Designing a minibinder against a Lokiarchaeota response regulatory domain

This site asks a binder to cover greasy helical surface while also satisfying the charged side chains and backbone groups of the loops beside it. The target was a response regulatory domain-containing protein from a Candidatus Lokiarchaeota archaeon, and the binder was an 84-residue helical minibinder. All structures and outcomes here were computed, not measured.

Target sequence: MVSIFIVEDDLSLQKLYEMMISTFGFKVVGKANNGKEAIEMYNALNNKPNVILMDHRMPVQNGLDTALILLKLKKPPKIIFTSADISIRSRALAIGGLTFLEKPFTVRALHNEIIKALAKS

Starting binder: MSRRERDRLIDEIERMVERLLERVREADAPRFERAIQFLEQIRAVVKELRESGDNDDLVEKLLKAMHMIASIIEAEIARDERRQ

Predicted complex (target, then binder):
Amino acid sequence: MVSIFIVEDDLSLQKLYEMMISTFGFKVVGKANNGKEAIEMYNALNNKPNVILMDHRMPVQNGLDTALILLKLKKPPKIIFTSADISIRSRALAIGGLTFLEKPFTVRALHNEIIKALAKS
Amino acid sequence: MSRRERDRLIDEIERMVERLLERVREADAPRFERAIQFLEQIRAVVKELRESGDNDDLVEKLLKAMHMIASIIEAEIARDERRQ
Repeated sequence: MVSIFIVEDDLSLQKLYEMMISTFGFKVVGKANNGKEAIEMYNALNNKPNVILMDHRMPVQNGLDTALILLKLKKPPKIIFTSADISIRSRALAIGGLTFLEKPFTVRALHNEIIKALAKS
Repeated sequence: MSRRERDRLIDEIERMVERLLERVREADAPRFERAIQFLEQIRAVVKELRESGDNDDLVEKLLKAMHMIASIIEAEIARDERRQ
């Protein structure tokens, strides 16, 4: 079962992404509203998620700063960045993010990026 | 569900999205940025669903979510209009 962790501060978008992911037969194993909460919840999960869907613009701690911390772990997670701001794409990929989804994205685009992330070692 | 019924549900979602997008963009306030992102995200998904003819369950779930969230957005718009 493919497991997804959603990091998104807007509850309506968070729910929408969960609904889209459910059509793939994947499991949402956690939802965090900011980067600090995401790190705490990730560390507390016994079974780490296969993919993190990481929004950039969030209160407390943004997605790039959050990813920098998570990507330094011994077994770093696979991170797909989402943002309405395309200007952060090159930075997101440079720090080790697997892919970048510009908002708004389609169900197919989200599915394809998750599959690509899972295929990378 | 039938194609006709499916298209009717998608039409309803699109009408709510476009009406709300027009109003929130006219208000032009930073607090509506997330509402705009949500509405644009819904618009992209329903356009895809209309073309694919797939995921009837998602269409139904989106309509229910849209009714709930539209009420929230409309209330916020009305509150903003009274401030002006």

At the start, the binder's second helix ran from the target's charged Asp9 and Arg57, across Leu13 and Leu16, to the stretch from Pro104 to Arg108. Its third helix lay against the target's Ser12, Met19 and Thr23. Each round began from the best design so far, and mutations were kept only if they improved on it.

In round one, Gln37→Trp with Glu48→Val was predicted to make the complex form much less readily. The binder's Gln37 had hydrogen-bonded to the target's Lys103, and Glu48 to the backbone of its Val107 and Arg108. Valine has no side-chain group for such bonds, but the variant had no reliable pose to separate the two effects.

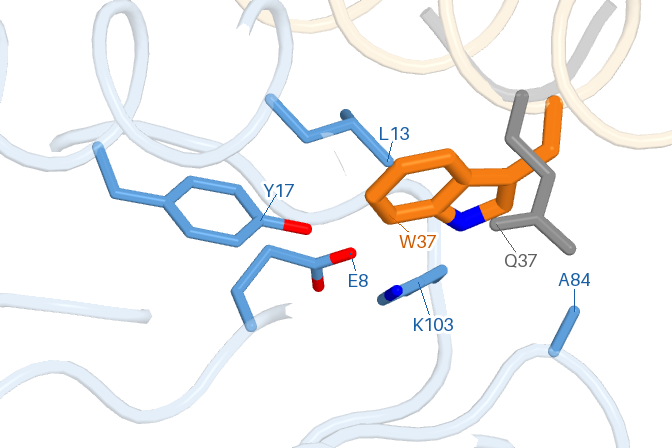
Gln37→Trp laid onto the earlier pose near the target's Leu13 and Lys103, with the old side chain gray, the new one orange and target residues blue. Only one of the repeated predictions is pictured each time, with dashes for its possible hydrogen bonds; a bond that most other predictions lack is treated as absent in the text.

For round two's Leu58→Phe, expected binding was weaker. The ring kept leucine's contacts with the target's Met19 and Thr23 and added Met20, while the binder's Arg34 lost its packing on the target's Asp10. These small shifts did not clearly explain the loss.

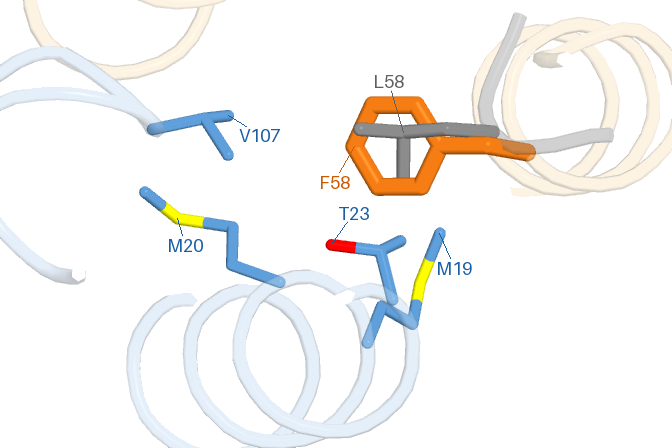
Leu58→Phe beside the target's Met19, Met20 and Thr23.

Leu58→Val, in round three, likely lost badly on binding. No dependable pose emerged. My inference is that the shorter side chain could not reach the target's Met19 and Thr23 as leucine had.

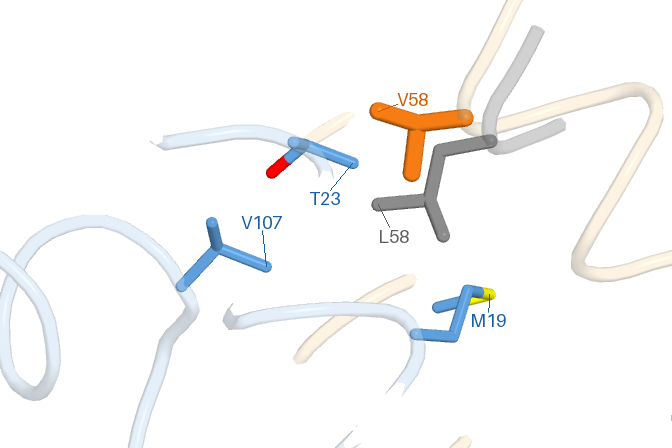
Leu58→Val with the target's Met19, Thr23 and Val107.

Modelling suggested that round four's Glu33→Asp and Glu48→Lys severely hindered recognition. The binder's Glu33 had formed a salt bridge with the target's Arg57. Lysine at 48 would replace a hydrogen-bond acceptor with a positive charge near the target's Arg108, a plausible mismatch, though the variant could not be placed with confidence.

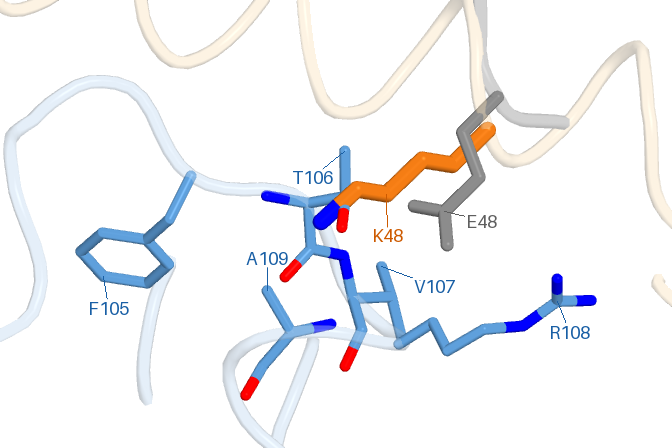
Glu48→Lys laid onto the earlier pose by the target's Thr106, Val107 and Arg108.

With Ala44→Glu and Lys61→Val in round five, the complex was predicted to form far less readily, and its pose was uncertain. The binder's Ala44 had rested on the target's Pro104, while Lys61 only grazed its Met19 and Ser22. A charge against proline might be costly, but neither mutation was tested alone.

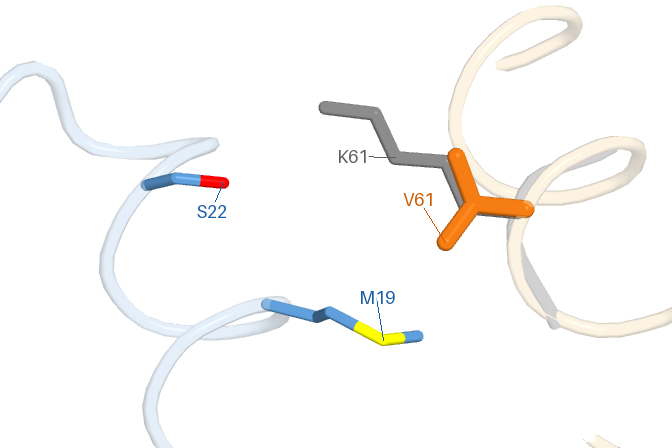
Lys61→Val laid onto the earlier pose near the target's Met19 and Ser22.

For Phe38→Gln with Glu48→Arg in round six, expected binding was much weaker. The binder's Phe38 had covered the target's Ser12, Leu13 and Leu16. The pair made that contact polar and reversed the charge at 48; either could explain why no convincing pose remained.

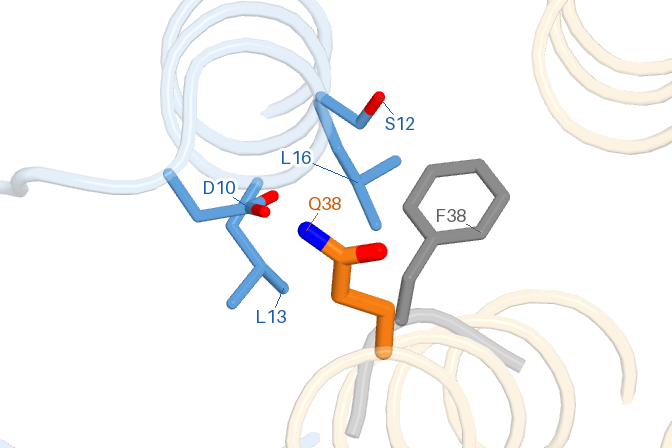
Phe38→Gln laid onto the earlier pose over the target's Ser12, Leu13 and Leu16.

Round seven's Ala44→Val likely won on binding. Alanine had touched only the target's Pro104, whereas valine also reached Thr106. Its extra methyl groups probably filled space against the loop without adding a charge. This became the best design so far.

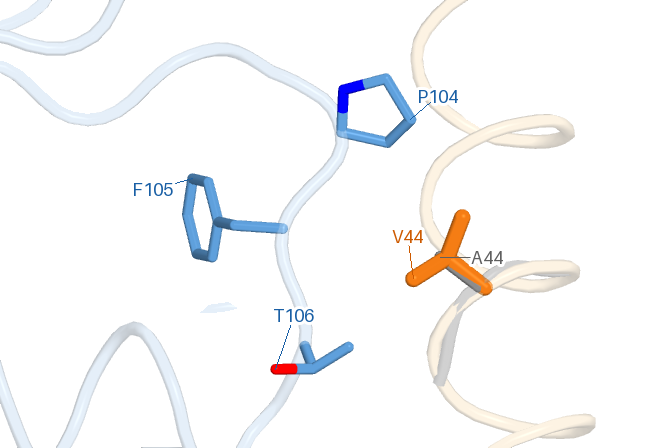
Ala44→Val against the target's Pro104, Phe105 and Thr106.

In round eight, Leu58→Phe, now alongside Val44, left predicted recognition about the same. The ring again added the target's Met20 to Met19 and Thr23. Touching more surface was apparently not enough, and leucine stayed.

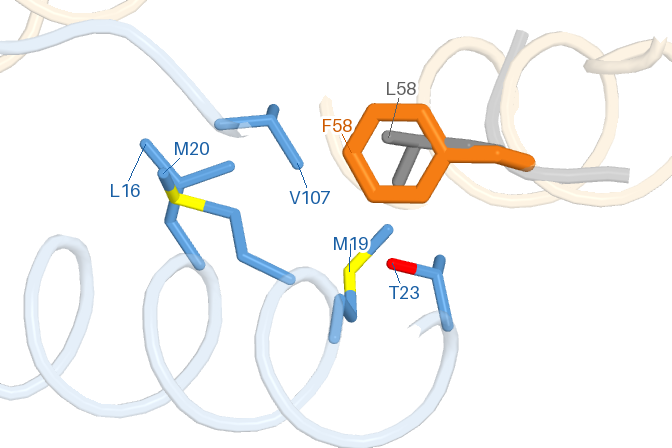
Leu58→Phe among the target's Met19, Met20, Thr23 and Val107.

With Phe38→Ala and Ile42→Phe in round nine, the complex was predicted to form about as readily. Ala38 touched only the target's Leu13, while Phe42 kept isoleucine's contact with Leu16 and picked up Ser12. Moving the ring one helical turn may have compensated for its removal, although the binder's Arg34 lost contacts with the target's Asp10 and Arg57.

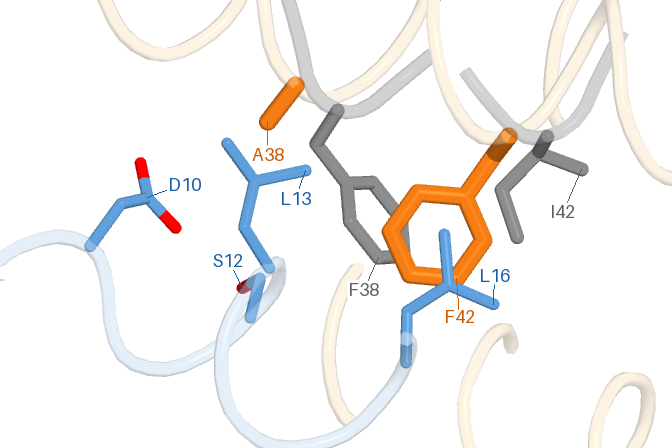
Phe38→Ala and Ile42→Phe by the target's Ser12, Leu13 and Leu16.

For round ten's Glu48→Asn and Asn55→Ile, expected binding was far weaker, with no trustworthy pose. The binder's Asn55 had sat in a loop against the target's Thr23. Asparagine at 48 is shorter than glutamate and uncharged, so it may have held the target's backbone poorly, but the loop mutation could also have contributed.

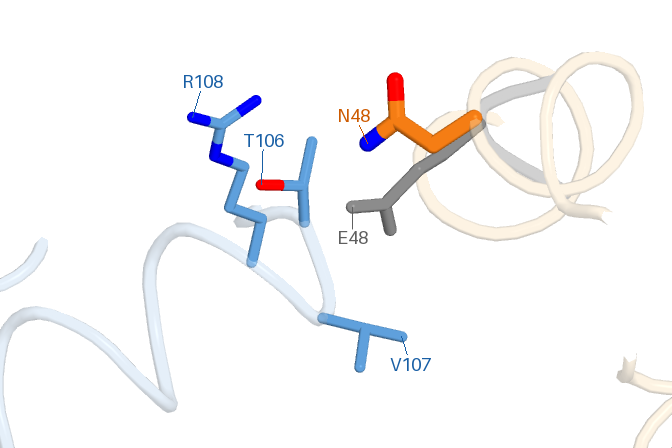
Glu48→Asn laid onto the earlier pose at the target's Thr106, Val107 and Arg108.

Ala29→Ser with Glu33→Asp, in round eleven, likely tied on binding. The binder's loop position 29 made no steady target contact before or after, and the shorter Asp33 gave up the salt bridge to the target's Arg57. That bridge thus looked dispensable, which casts suspicion on Lys48 in round four.

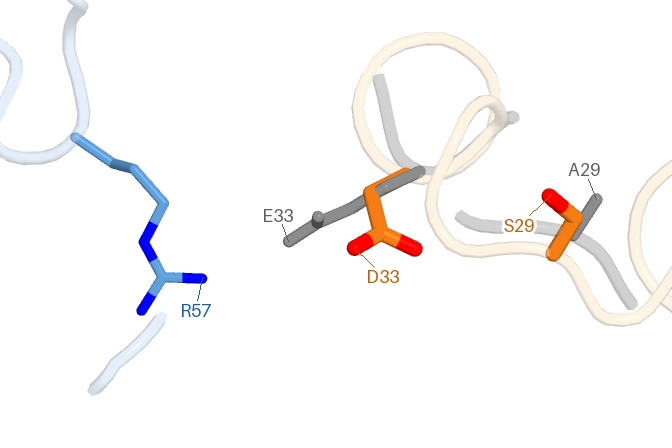
Glu33→Asp and Ala29→Ser, with the target's Arg57.

Modelling suggested that round twelve's Gln37→Leu and Glu48→Tyr greatly hindered recognition. Gln37 had by now been barely in contact, and leucine packed on the target's Ala84. Tyr48 lay against the target's Val107 and Arg108 but lost both backbone hydrogen bonds. A new salt bridge from the binder's Glu51 to that arginine did not rescue the pair.

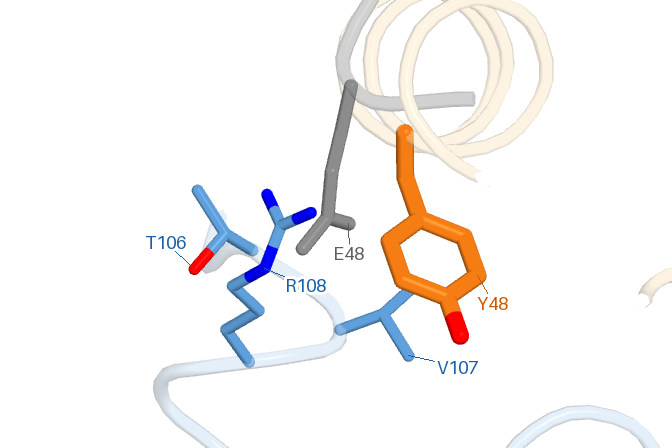
Glu48→Tyr beside the target's Thr106, Val107 and Arg108.

With Asp54→Phe in round thirteen, the complex was predicted to form about as readily. Neither side chain at this binder loop position touched the target steadily, so the ring presumably had nothing to bury itself against.

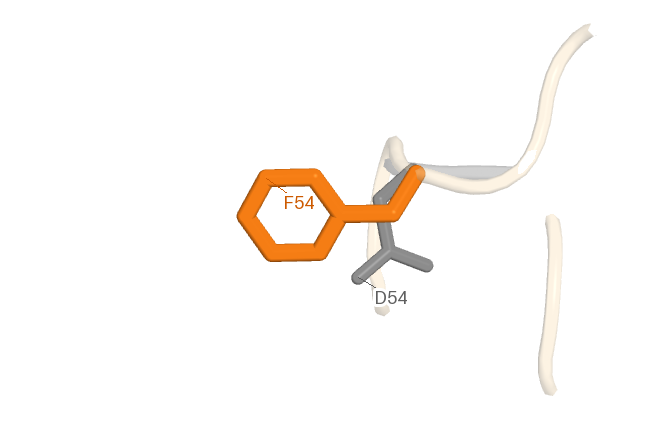
Asp54→Phe, with no target residue close enough to draw.

For round fourteen's Leu58→Glu, expected binding was on par with the best design so far. Glutamate left the target's Met19, kept Thr23 and hydrogen-bonded to Ser22. Other contacts shifted too: the binder's Leu62 gained the target's Met20, and Met66 replaced Ile42 on the target's Leu16. Position 58 seemed to accept a polar side chain long enough to find a partner.

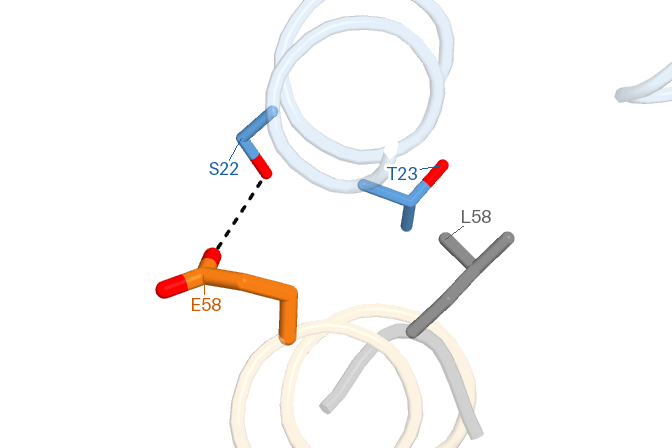
Leu58→Glu by the target's Ser22 and Thr23, with the old binder laid onto the new pose.

Glu48→Gln with Ile69→Leu, in round fifteen, likely lost heavily on binding. Gln48 preserved the hydrogen bonds to the backbone of the target's Val107 and Arg108, while Leu69 lost isoleucine's contact with its Ser12. Either the missing charge or the lost packing could have been responsible.

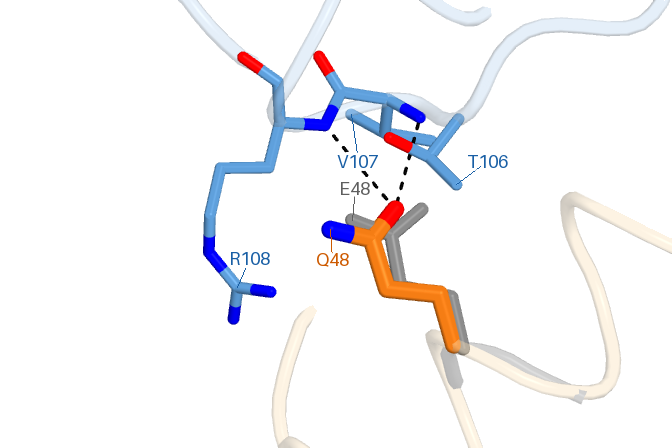
Glu48→Gln at the target's Thr106, Val107 and Arg108.

Modelling suggested that round sixteen's Glu40→Asp and Glu48→Asp hindered recognition. The binder's position 40 only brushed the target's Pro104 either way. Asp48 kept the charge and backbone bonds but no longer packed on the target's Val107, and the binder's Arg34 and Ile69 also lost contacts. The drop was milder than in other rounds that altered 48, hinting that an acid suits this spot.

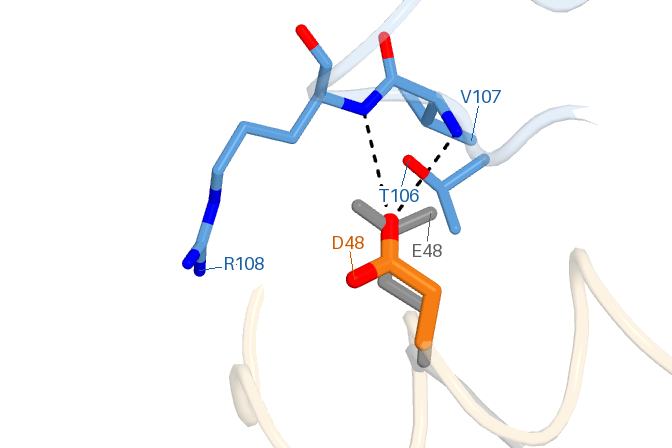
Glu48→Asp next to the target's Thr106, Val107 and Arg108.

With Leu58→Phe and Ala65→His in round seventeen, the complex was predicted to form more readily. Phe58 touched the target's Met19, Met20, Thr23 and Val107. Where Ala65 had met only the target's Met19, histidine also packed on Ser12 and Lys15 and hydrogen-bonded to the Ser12 backbone. The binder's second helix shed some packing on the target's Leu16, Tyr17 and Met20. Since Phe58 alone had tied in round eight, histidine probably made the difference, perhaps in concert with it. Both were kept.

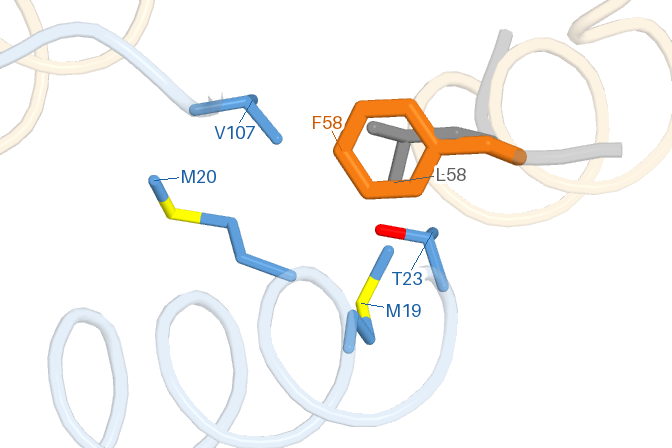
Leu58→Phe against the target's Met19, Met20, Thr23 and Val107.

For round eighteen's Glu48→Asp and Phe58→Met, expected binding was weaker. Both binder positions lost their packing on the target's Val107, though Asp48 retained its backbone bonds. The binder's Val45 regained the target's Met20, while Leu62 left Met19. Uncovering Val107 is a plausible cause, but the blame could not be divided.

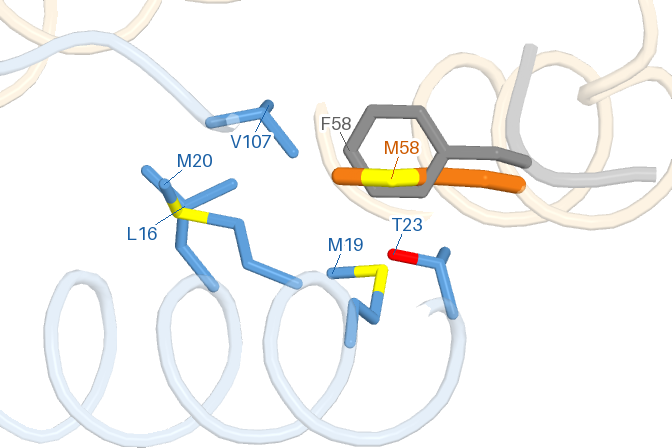
Phe58→Met near the target's Met19, Met20, Thr23 and Val107.

Arg34→Lys, in round nineteen, likely tied on binding. Arginine had by then bridged only to the target's Asp9. Lysine also paired with the target's Glu8 and Asp55 and hydrogen-bonded to its Arg57 backbone, but sat near the like charge of its Lys103, which may have offset the gains. Arginine stayed.

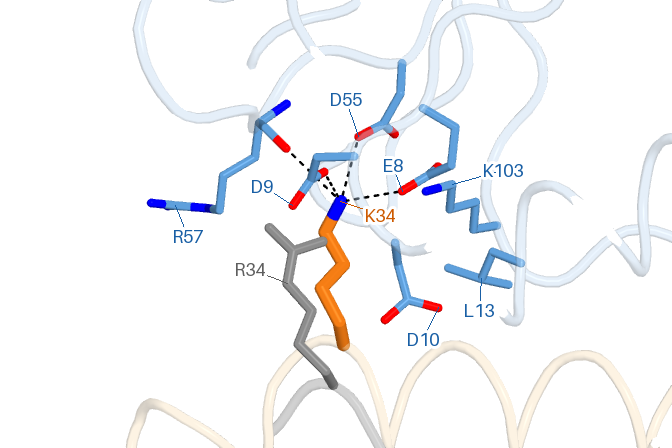
Arg34→Lys among the target's Glu8, Asp9, Asp55 and Lys103.

The best design overall came from round seventeen and carried Ala44→Val, Leu58→Phe and Ala65→His. It had a confidently modelled interface and was predicted to bind far better than the starting design.

Final binder: MSRRERDRLIDEIERMVERLLERVREADAPRFERAIQFLEQIRVVVKELRESGDNDDFVEKLLKHMHMIASIIEAEIARDERRQ

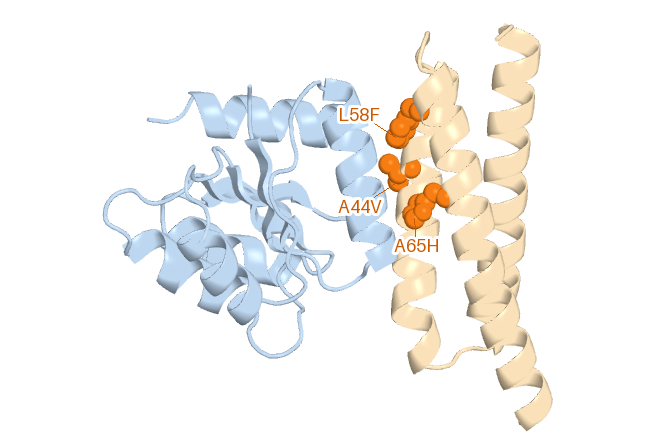
The final complex, with the target pale blue, the binder pale orange and the side chains changed from the start as orange spheres.

For this target, the predictions favor glutamate at binder position 48, accepting hydrogen bonds from the backbone of the target's Val107 and Arg108 while packing on Thr106 and Val107. Every variant that replaced it fared worse, though each carried a second mutation. They also favor a compact hydrophobe such as valine at 44, against the target's Pro104 and Thr106, and histidine at 65, reaching its Ser12 and Lys15, with phenylalanine at 58.

The target's Leu13 and Leu16 appear to want hydrophobic cover, with the ring at either binder position 38 or 42, and its acidic patch around Asp9 accepts arginine or lysine at 34. The binder's Gln41 and Ile69 also lined the final interface, while positions 29, 33 and 54 seemed to matter little. The predictions argue against shortening 58 to valine, and more tentatively against putting a charge at 44 or removing the one at 48.